Student: A tryptophan sits on one of the target's helices, beside a strand bearing lysines. What protein is this?

Tutor: DNA-directed RNA polymerase subunit Rpo11. Every structure and binding effect here is a model's prediction, presumably reasonable but unmeasured.

Student: The target reads: MRIIENKENRVVFETEETQTLLNLLVDRLWNEKGIKKVAYGSKHPFLEKMQLLVEGKNIKKSIEKACDSIIKDCNELLKKI

Our starting antibody Fv reads: VH: QVQLLESGGGLVQPGGSLRLSCAASGFSLKNFDMSWVRQAPGKGLEWVSGIDPDGDFKYYADSVKGRFTISRDNSKNTLYLQMNSLRAEDTAVYYCARAGAEGHSMGEFAYWGQGTLVTVSS VL: QSVLTQPPSASGTPGQRVTISCSGSSSDFVVQRASWYQQLPGTAPKLLIYKNDNRPSGVPDRFSGSKSGTSASLAISGLQSEDEADYYCSADVLHPDGEVFGGGTKLTVL

Structure prediction before any mutation:
Amino acid sequence: MRIIENKENRVVFETEETQTLLNLLVDRLWNEKGIKKVAYGSKHPFLEKMQLLVEGKNIKKSIEKACDSIIKDCNELLKKI
Amino acid sequence: QVQLLESGGGLVQPGGSLRLSCAASGFSLKNFDMSWVRQAPGKGLEWVSGIDPDGDFKYYADSVKGRFTISRDNSKNTLYLQMNSLRAEDTAVYYCARAGAEGHSMGEFAYWGQGTLVTVSS
Amino acid sequence: QSVLTQPPSASGTPGQRVTISCSGSSSDFVVQRASWYQQLPGTAPKLLIYKNDNRPSGVPDRFSGSKSGTSASLAISGLQSEDEADYYCSADVLHPDGEVFGGGTKLTVL
């Protein structure tokens, strides 16, 4: 993922990640305190990369928590196999 | 009981100004994102503006940017919308709405006022 | 026009199940965190569904929401005459800024 906007209350990422991963990130982020809006999309899904928009407060911390939650779930899955 | 009561609507000429108020009761306004949503006669809902609990961030629909200013006075438990340079297309019922049904969101409007009518006509 | 598209009307008979769709008008508009509102004539909207599929307290369980990738749906099962109303979706979308409502669906109970 690459940052293409970075403002006090707004971050936009450009990404090649799948809709599956983006949906998972969005699911974890919209439950974070301070996050006001999370959305993704692309004008040209086959010609342009997806963009992920996150608006709110404490965005970096919320993204870190979301990523850590996903990693934790993956580790729990590994313990069961 | 959570209540929201809008006031300040009326008839105004194009280019005129109005200030809408929304008095909140049954909760502390300071804990919630608040929005104005309008509905022109016979038309759908249009989000107009939103403001975060501290007033640090204010958001506007493109149709009202530069003409409308949202504000809050948490000590009076009141939300405001200053509307300047009014146009005929601003004619609508204006609703005050509390965002965040279970948390922090600019949407998920679980509580609405009854609305106040603004008519912009010569 | 809204960036969120709903059918302008829907209809059903009492006891039937009706669905109302909400989708982006182009690939830019993947619907996220959908909410649904009911508006009876002459009244303010009422929140039926938030975060795609959650019901606020006091909303009957015959109202349900779902999301499929790029779009959202409201389903009303056991349709009743008092369900005749306008229905609006709202969602997070990549743009424009702020909140966005769909154009609304007028539901008629025959």

Tutor: H: and L: mark its heavy and light chains, each numbered sequentially. Unprefixed residues are the target's.

Student: In CDR-H2, H:Y59 hydrogen-bonds to N9. What does H:Y59→L do?

Tutor: It ranks higher, becoming the best design so far. Leucine only grazes E55, but H:F57 gains K36 and G56 while leaving E8. The smaller side chain may let its neighbor settle.

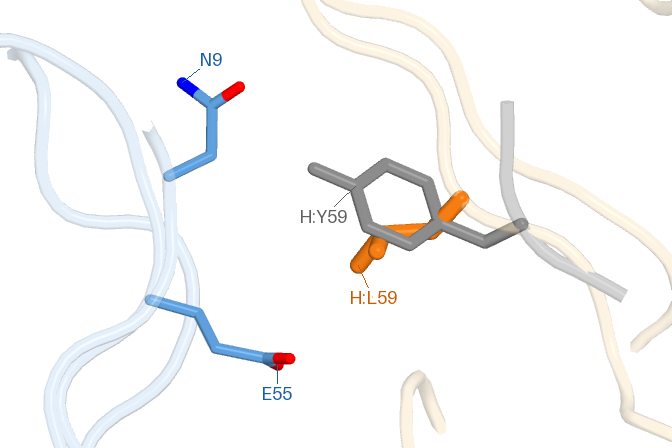
H:Y59→L is shown near N9 and E55, with the old side chain gray, the new one orange and target residues blue. Each close-up shows one of several predicted models, with close polar atoms joined by dashes; the text follows the consensus of the predictions, so the two can differ.

Student: And L:V31→N, at a CDR-L1 position without steady target contact?

Tutor: That is computed to be unfavorable. Asparagine finds no partner either, and although CDR-L3 gains hydrogen bonds to R10, the contacts don't explain the decline.

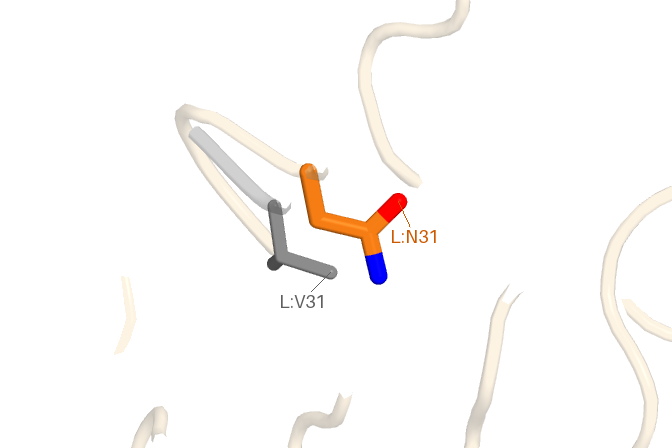
L:V31→N is shown with no target residue close enough to draw.

Student: Nearby, L:F29 brushes S42. How about L:F29→Y?

Tutor: The ranking is about level, so phenylalanine stays. Tyrosine also just brushes S42, and its hydroxyl apparently adds little.

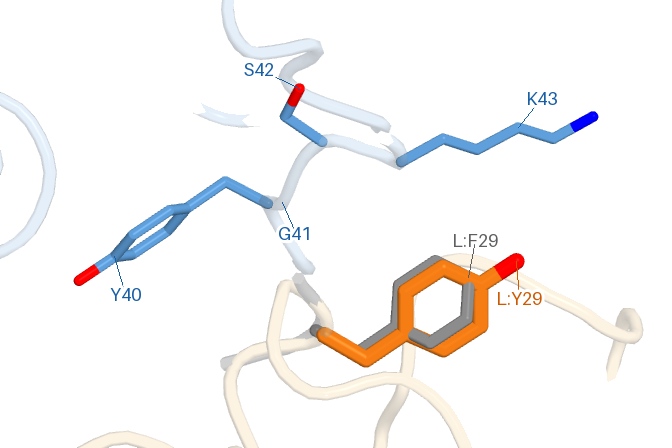
L:F29→Y is shown beside Y40, G41, S42 and K43.

Student: H:D52 forms a salt bridge with K57, and L:R33 rests against W30. What about H:D52→K + L:R33→N?

Tutor: The mutant falls far behind in the prediction, with no reliable binding pose. Lysine could repel K57 and asparagine may be too short for W30, but their effects can't be separated.

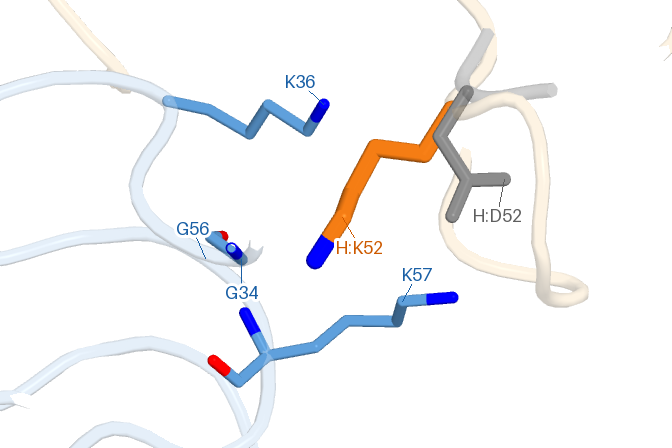
H:D52→K, laid onto the earlier design's pose, is shown near G34, K36, G56 and K57.

Student: Take the light contact with S42 and the packing against W30 together: L:F29→R + L:R33→D?

Tutor: It underperforms in silico. L:R29 has no steady partner, and L:D28 loses its backbone bond to S42. L:D33 still touches W30, though a carboxylate probably suits an aromatic face less than arginine does. Either mutation could be responsible.

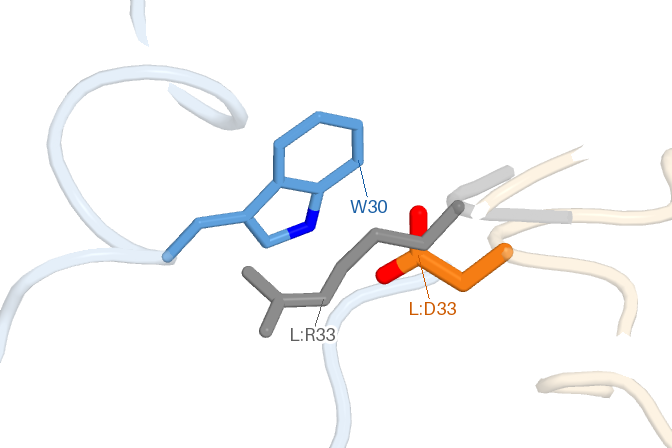
L:R33→D is shown next to W30.

Student: H:D54 pairs with K57, and L:D92 in CDR-L3 lies against K37. What if both lengthen, H:D54→E + L:D92→E?

Tutor: This comes out ahead in the prediction, and both are carried forward. H:E54 keeps the salt bridge, while L:E92 reaches W30. Extra reach may help, though this pair alone can't tell us where.

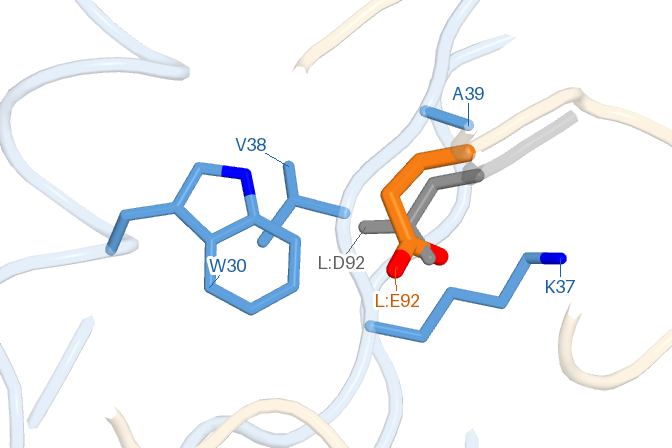
L:D92→E is shown among W30, K37, V38 and A39.

Student: What does L:R33→S alone do to the contact with W30?

Tutor: It ranks far lower. Serine makes no steady target contact. Arginine's long, flat, cationic side chain likely suits the indole ring, which serine is too short to cover.

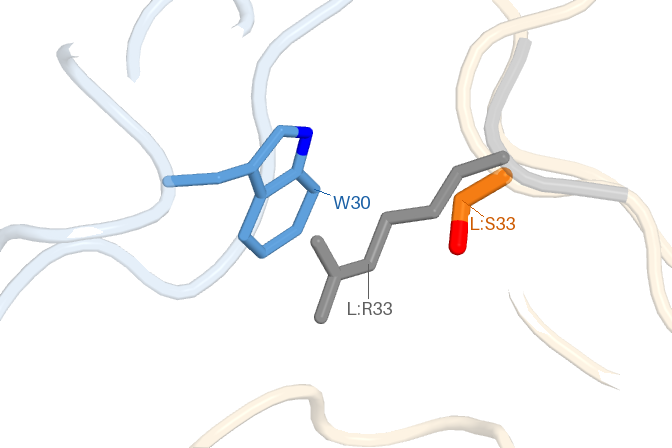
L:R33→S is shown with W30.

Student: Suppose H:E54→D restores the original partner of K57?

Tutor: The prediction is essentially unchanged, and glutamate stays. Either acid makes the salt bridge, which suggests the earlier gain came mainly from L:E92.

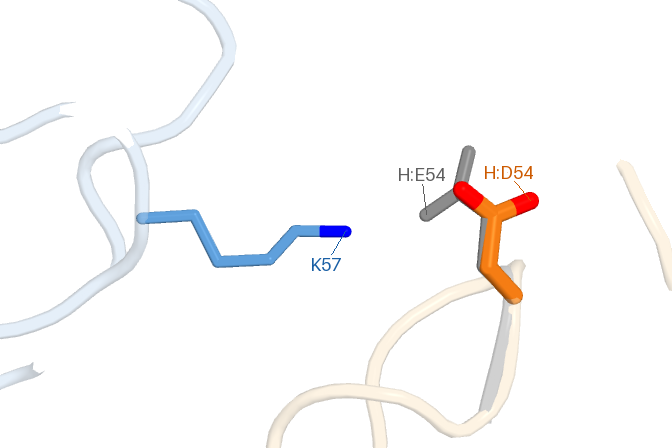
H:E54→D is shown beside K57.

Student: L:D97 pairs with R10 but sits near the like-charged E55, and L:G98 hydrogen-bonds to K37 through the backbone. And L:D97→G + L:G98→S?

Tutor: That is computed to be strongly unfavorable. L:S98 keeps its bond and L:G97 makes a backbone bond with E55, but the R10 salt bridge disappears. That loss may outweigh any relief from repulsion, or the loop may need glycine where it was.

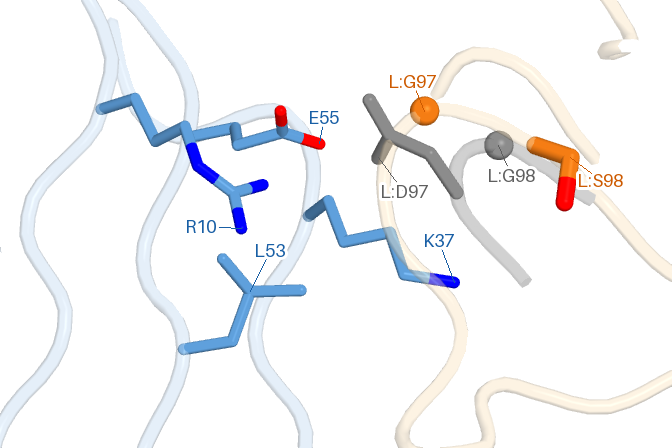
L:D97→G + L:G98→S is shown with R10, K37, L53 and E55.

Student: H:F57 touches N9, K36, E55, G56 and K57. How does H:F57→I fare?

Tutor: It ranks lower. Isoleucine retains only G56 and K57, so spanning this patch seems to take a broad ring.

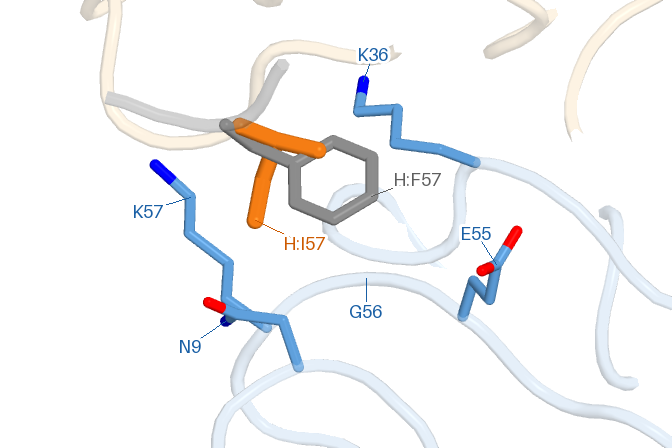
H:F57→I is shown against N9, K36, E55, G56 and K57.

Student: In CDR-H3, H:S105 skims W30 and K36. What about H:S105→G?

Tutor: It outperforms in silico and is now the best design so far. Glycine skims the same residues, while H:H104 gains contact with W30 and L:P96 loses a backbone bond to K37. Added room or flexibility may bring the histidine onto the tryptophan.

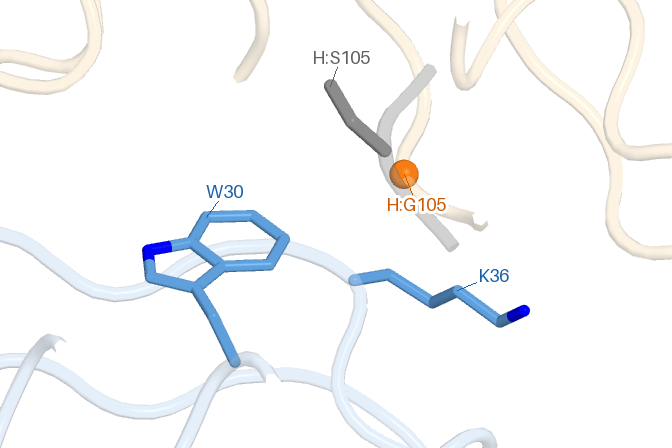
H:S105→G is shown near W30 and K36.

Student: L:V31 still has no steady partner. What does L:V31→N do in this background?

Tutor: It comes out far behind in the prediction. Asparagine meets Y40, but H:M106 leaves K36, L:D28 leaves P45, and L:E92 loses a salt bridge it has by now formed with K37. Valine may support the loop's shape indirectly.

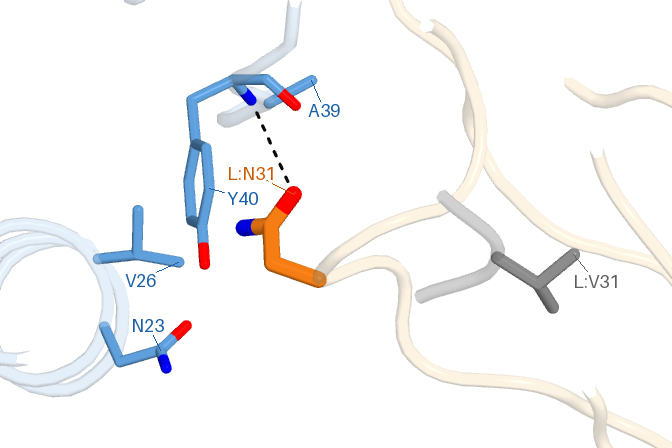
L:V31→N is shown near N23, V26, A39 and Y40, with the old binder laid onto the new pose.

Student: H:L59 only grazes E55. What happens on reverting it, H:L59→Y?

Tutor: The mutant ranks lower. Tyrosine hydrogen-bonds to E55, but the salt bridge between H:D52 and K57 goes, as does H:F57's contact with E55. Again, its bulk seems to disturb the neighbors.

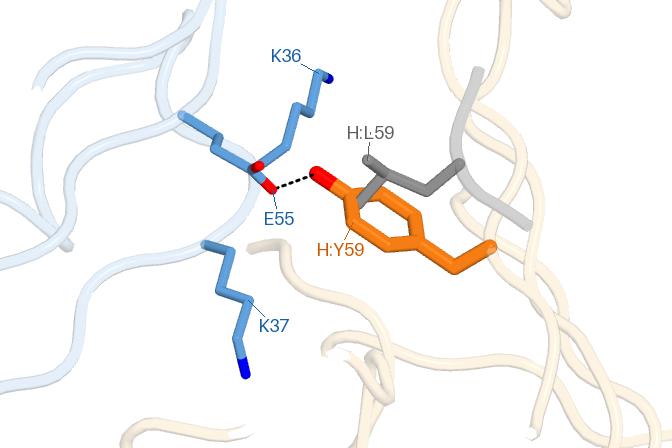
H:L59→Y is shown with K36, K37 and E55.

Student: L:E92 touches W30 and pairs with K37. And the neutral L:E92→N?

Tutor: It performs about equally in silico, so glutamate remains. Asparagine lies against K37 and hydrogen-bonds to the V38 backbone, while L:V30 and L:P96 gain backbone bonds. These may compensate, so the charge looks optional.

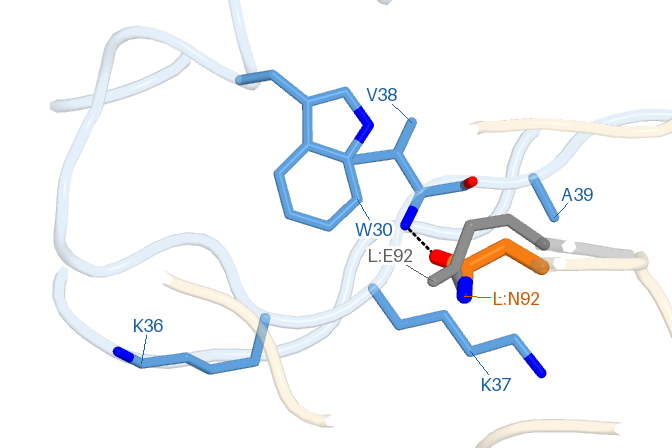
L:E92→N is shown among W30, K36, K37, V38 and A39.

Student: H:G107 has no steady contact, and L:L94 sits against G41 and Q51. What about enlarging both, H:G107→Q + L:L94→F?

Tutor: The pair ranks much lower. Phenylalanine covers A39, Y40, Q51 and L53, and glutamine reaches W30, but H:H104 loses W30 and E32. Crowding is plausible at either site.

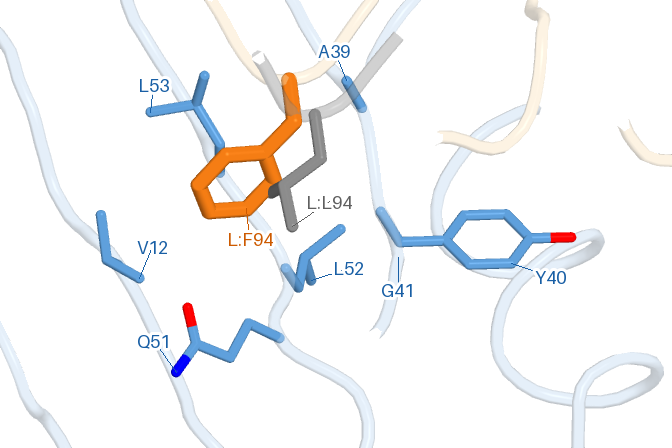
L:L94→F is shown with V12, A39, Y40, G41, Q51, L52 and L53.

Student: Neither L:F29 nor L:V31 holds the target steadily now. How does L:F29→P + L:V31→N do?

Tutor: It is roughly even in the prediction and isn't kept. Both new residues meet Y40, with asparagine also bonding to its backbone and touching A39, while L:Q32 shifts toward V26 and W30. Proline may reshape the loop to accommodate an otherwise costly asparagine.

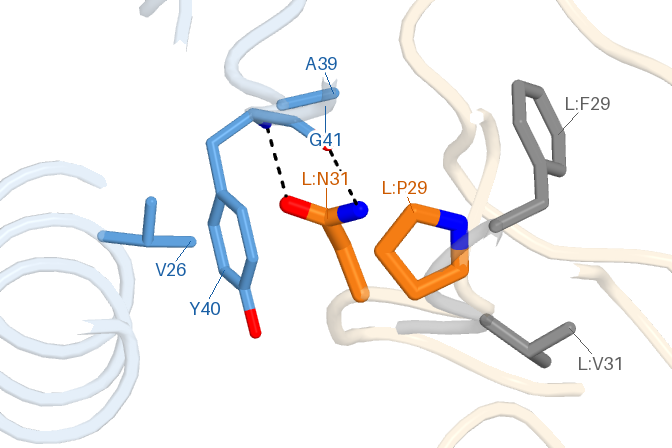
L:F29→P + L:V31→N is shown near V26, A39, Y40 and G41, with the old binder laid onto the new pose.

Student: With L:R33 on W30 and L:G98 bonded to K37, what does L:R33→K + L:G98→E give?

Tutor: It is computed to be unfavorable, although both contacts survive. Lysine lacks arginine's flat end, and glutamate could strain a glycine position, but neither is isolated here.

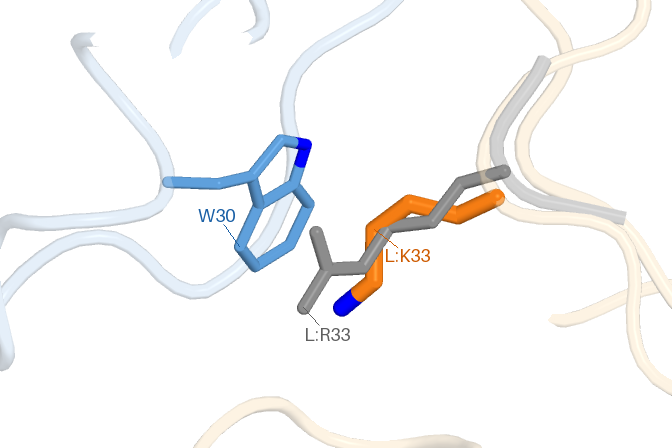
L:R33→K is shown beside W30.

Student: And H:G107→Q by itself, where glycine has no steady partner?

Tutor: It underperforms in silico. Glutamine touches W30, apparently displacing H:H104, which loses that contact and its hydrogen bonds to the W30 and E32 backbone. The drop is smaller than with L:L94→F included, so that mutation probably adds its own cost.

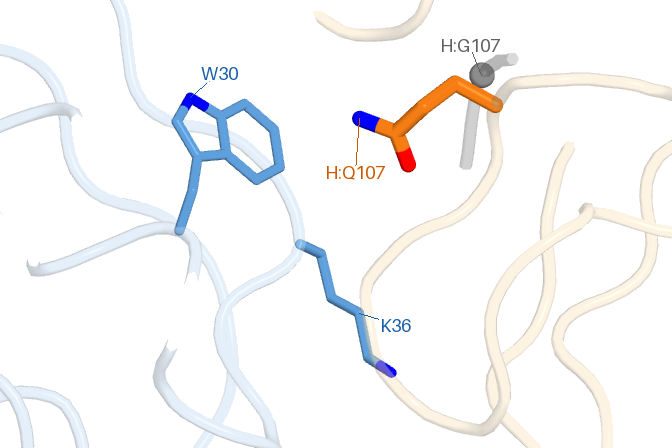
H:G107→Q is shown near W30 and K36.

Student: Which design is best overall?

Tutor: The one carrying H:D54→E + H:Y59→L + H:S105→G + L:D92→E. It ranks far higher than the start, with a confidently predicted interface.

Its sequence is: VH: QVQLLESGGGLVQPGGSLRLSCAASGFSLKNFDMSWVRQAPGKGLEWVSGIDPEGDFKLYADSVKGRFTISRDNSKNTLYLQMNSLRAEDTAVYYCARAGAEGHGMGEFAYWGQGTLVTVSS VL: QSVLTQPPSASGTPGQRVTISCSGSSSDFVVQRASWYQQLPGTAPKLLIYKNDNRPSGVPDRFSGSKSGTSASLAISGLQSEDEADYYCSAEVLHPDGEVFGGGTKLTVL

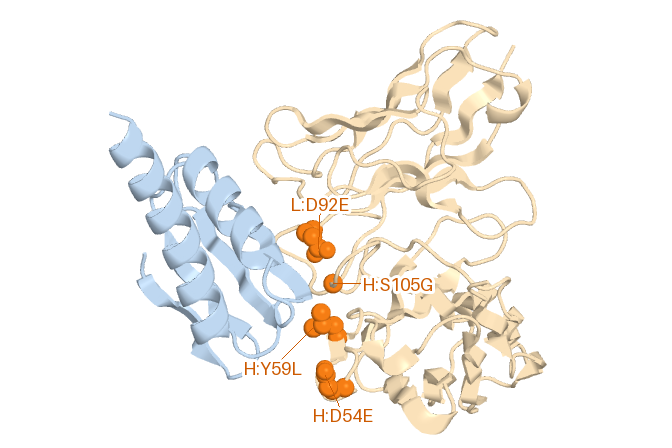
The whole final complex shows the target in pale blue, the binder in pale orange and side chains differing from the start as orange spheres.

Student: So what does this target want from a binder?

Tutor: The predictions favor surrounding W30 with arginine at L:33 and histidine at H:104, with glycines at H:105 and H:107 apparently leaving room. Acids meet the basic residues: H:D33 at K36, H:D52, H:D56 and either acid at H:54 around K57, and L:D97 at R10. Near K37, L:92 takes glutamate or asparagine, while L:V93 and L:G98 supply backbone hydrogen bonds. The patch around G56 prefers an aromatic ring at H:57 with leucine at H:59, and the strand around G41 suits leucine at L:94.

They disfavor shortening L:R33, adding bulk at H:107, tyrosine at H:59, and asparagine at L:31 on its own. Less certainly, since these come in pairs, they disfavor a positive charge facing K57 and altering L:D97 or L:G98. Throughout, a new contact often fails to pay when neighbors lose theirs.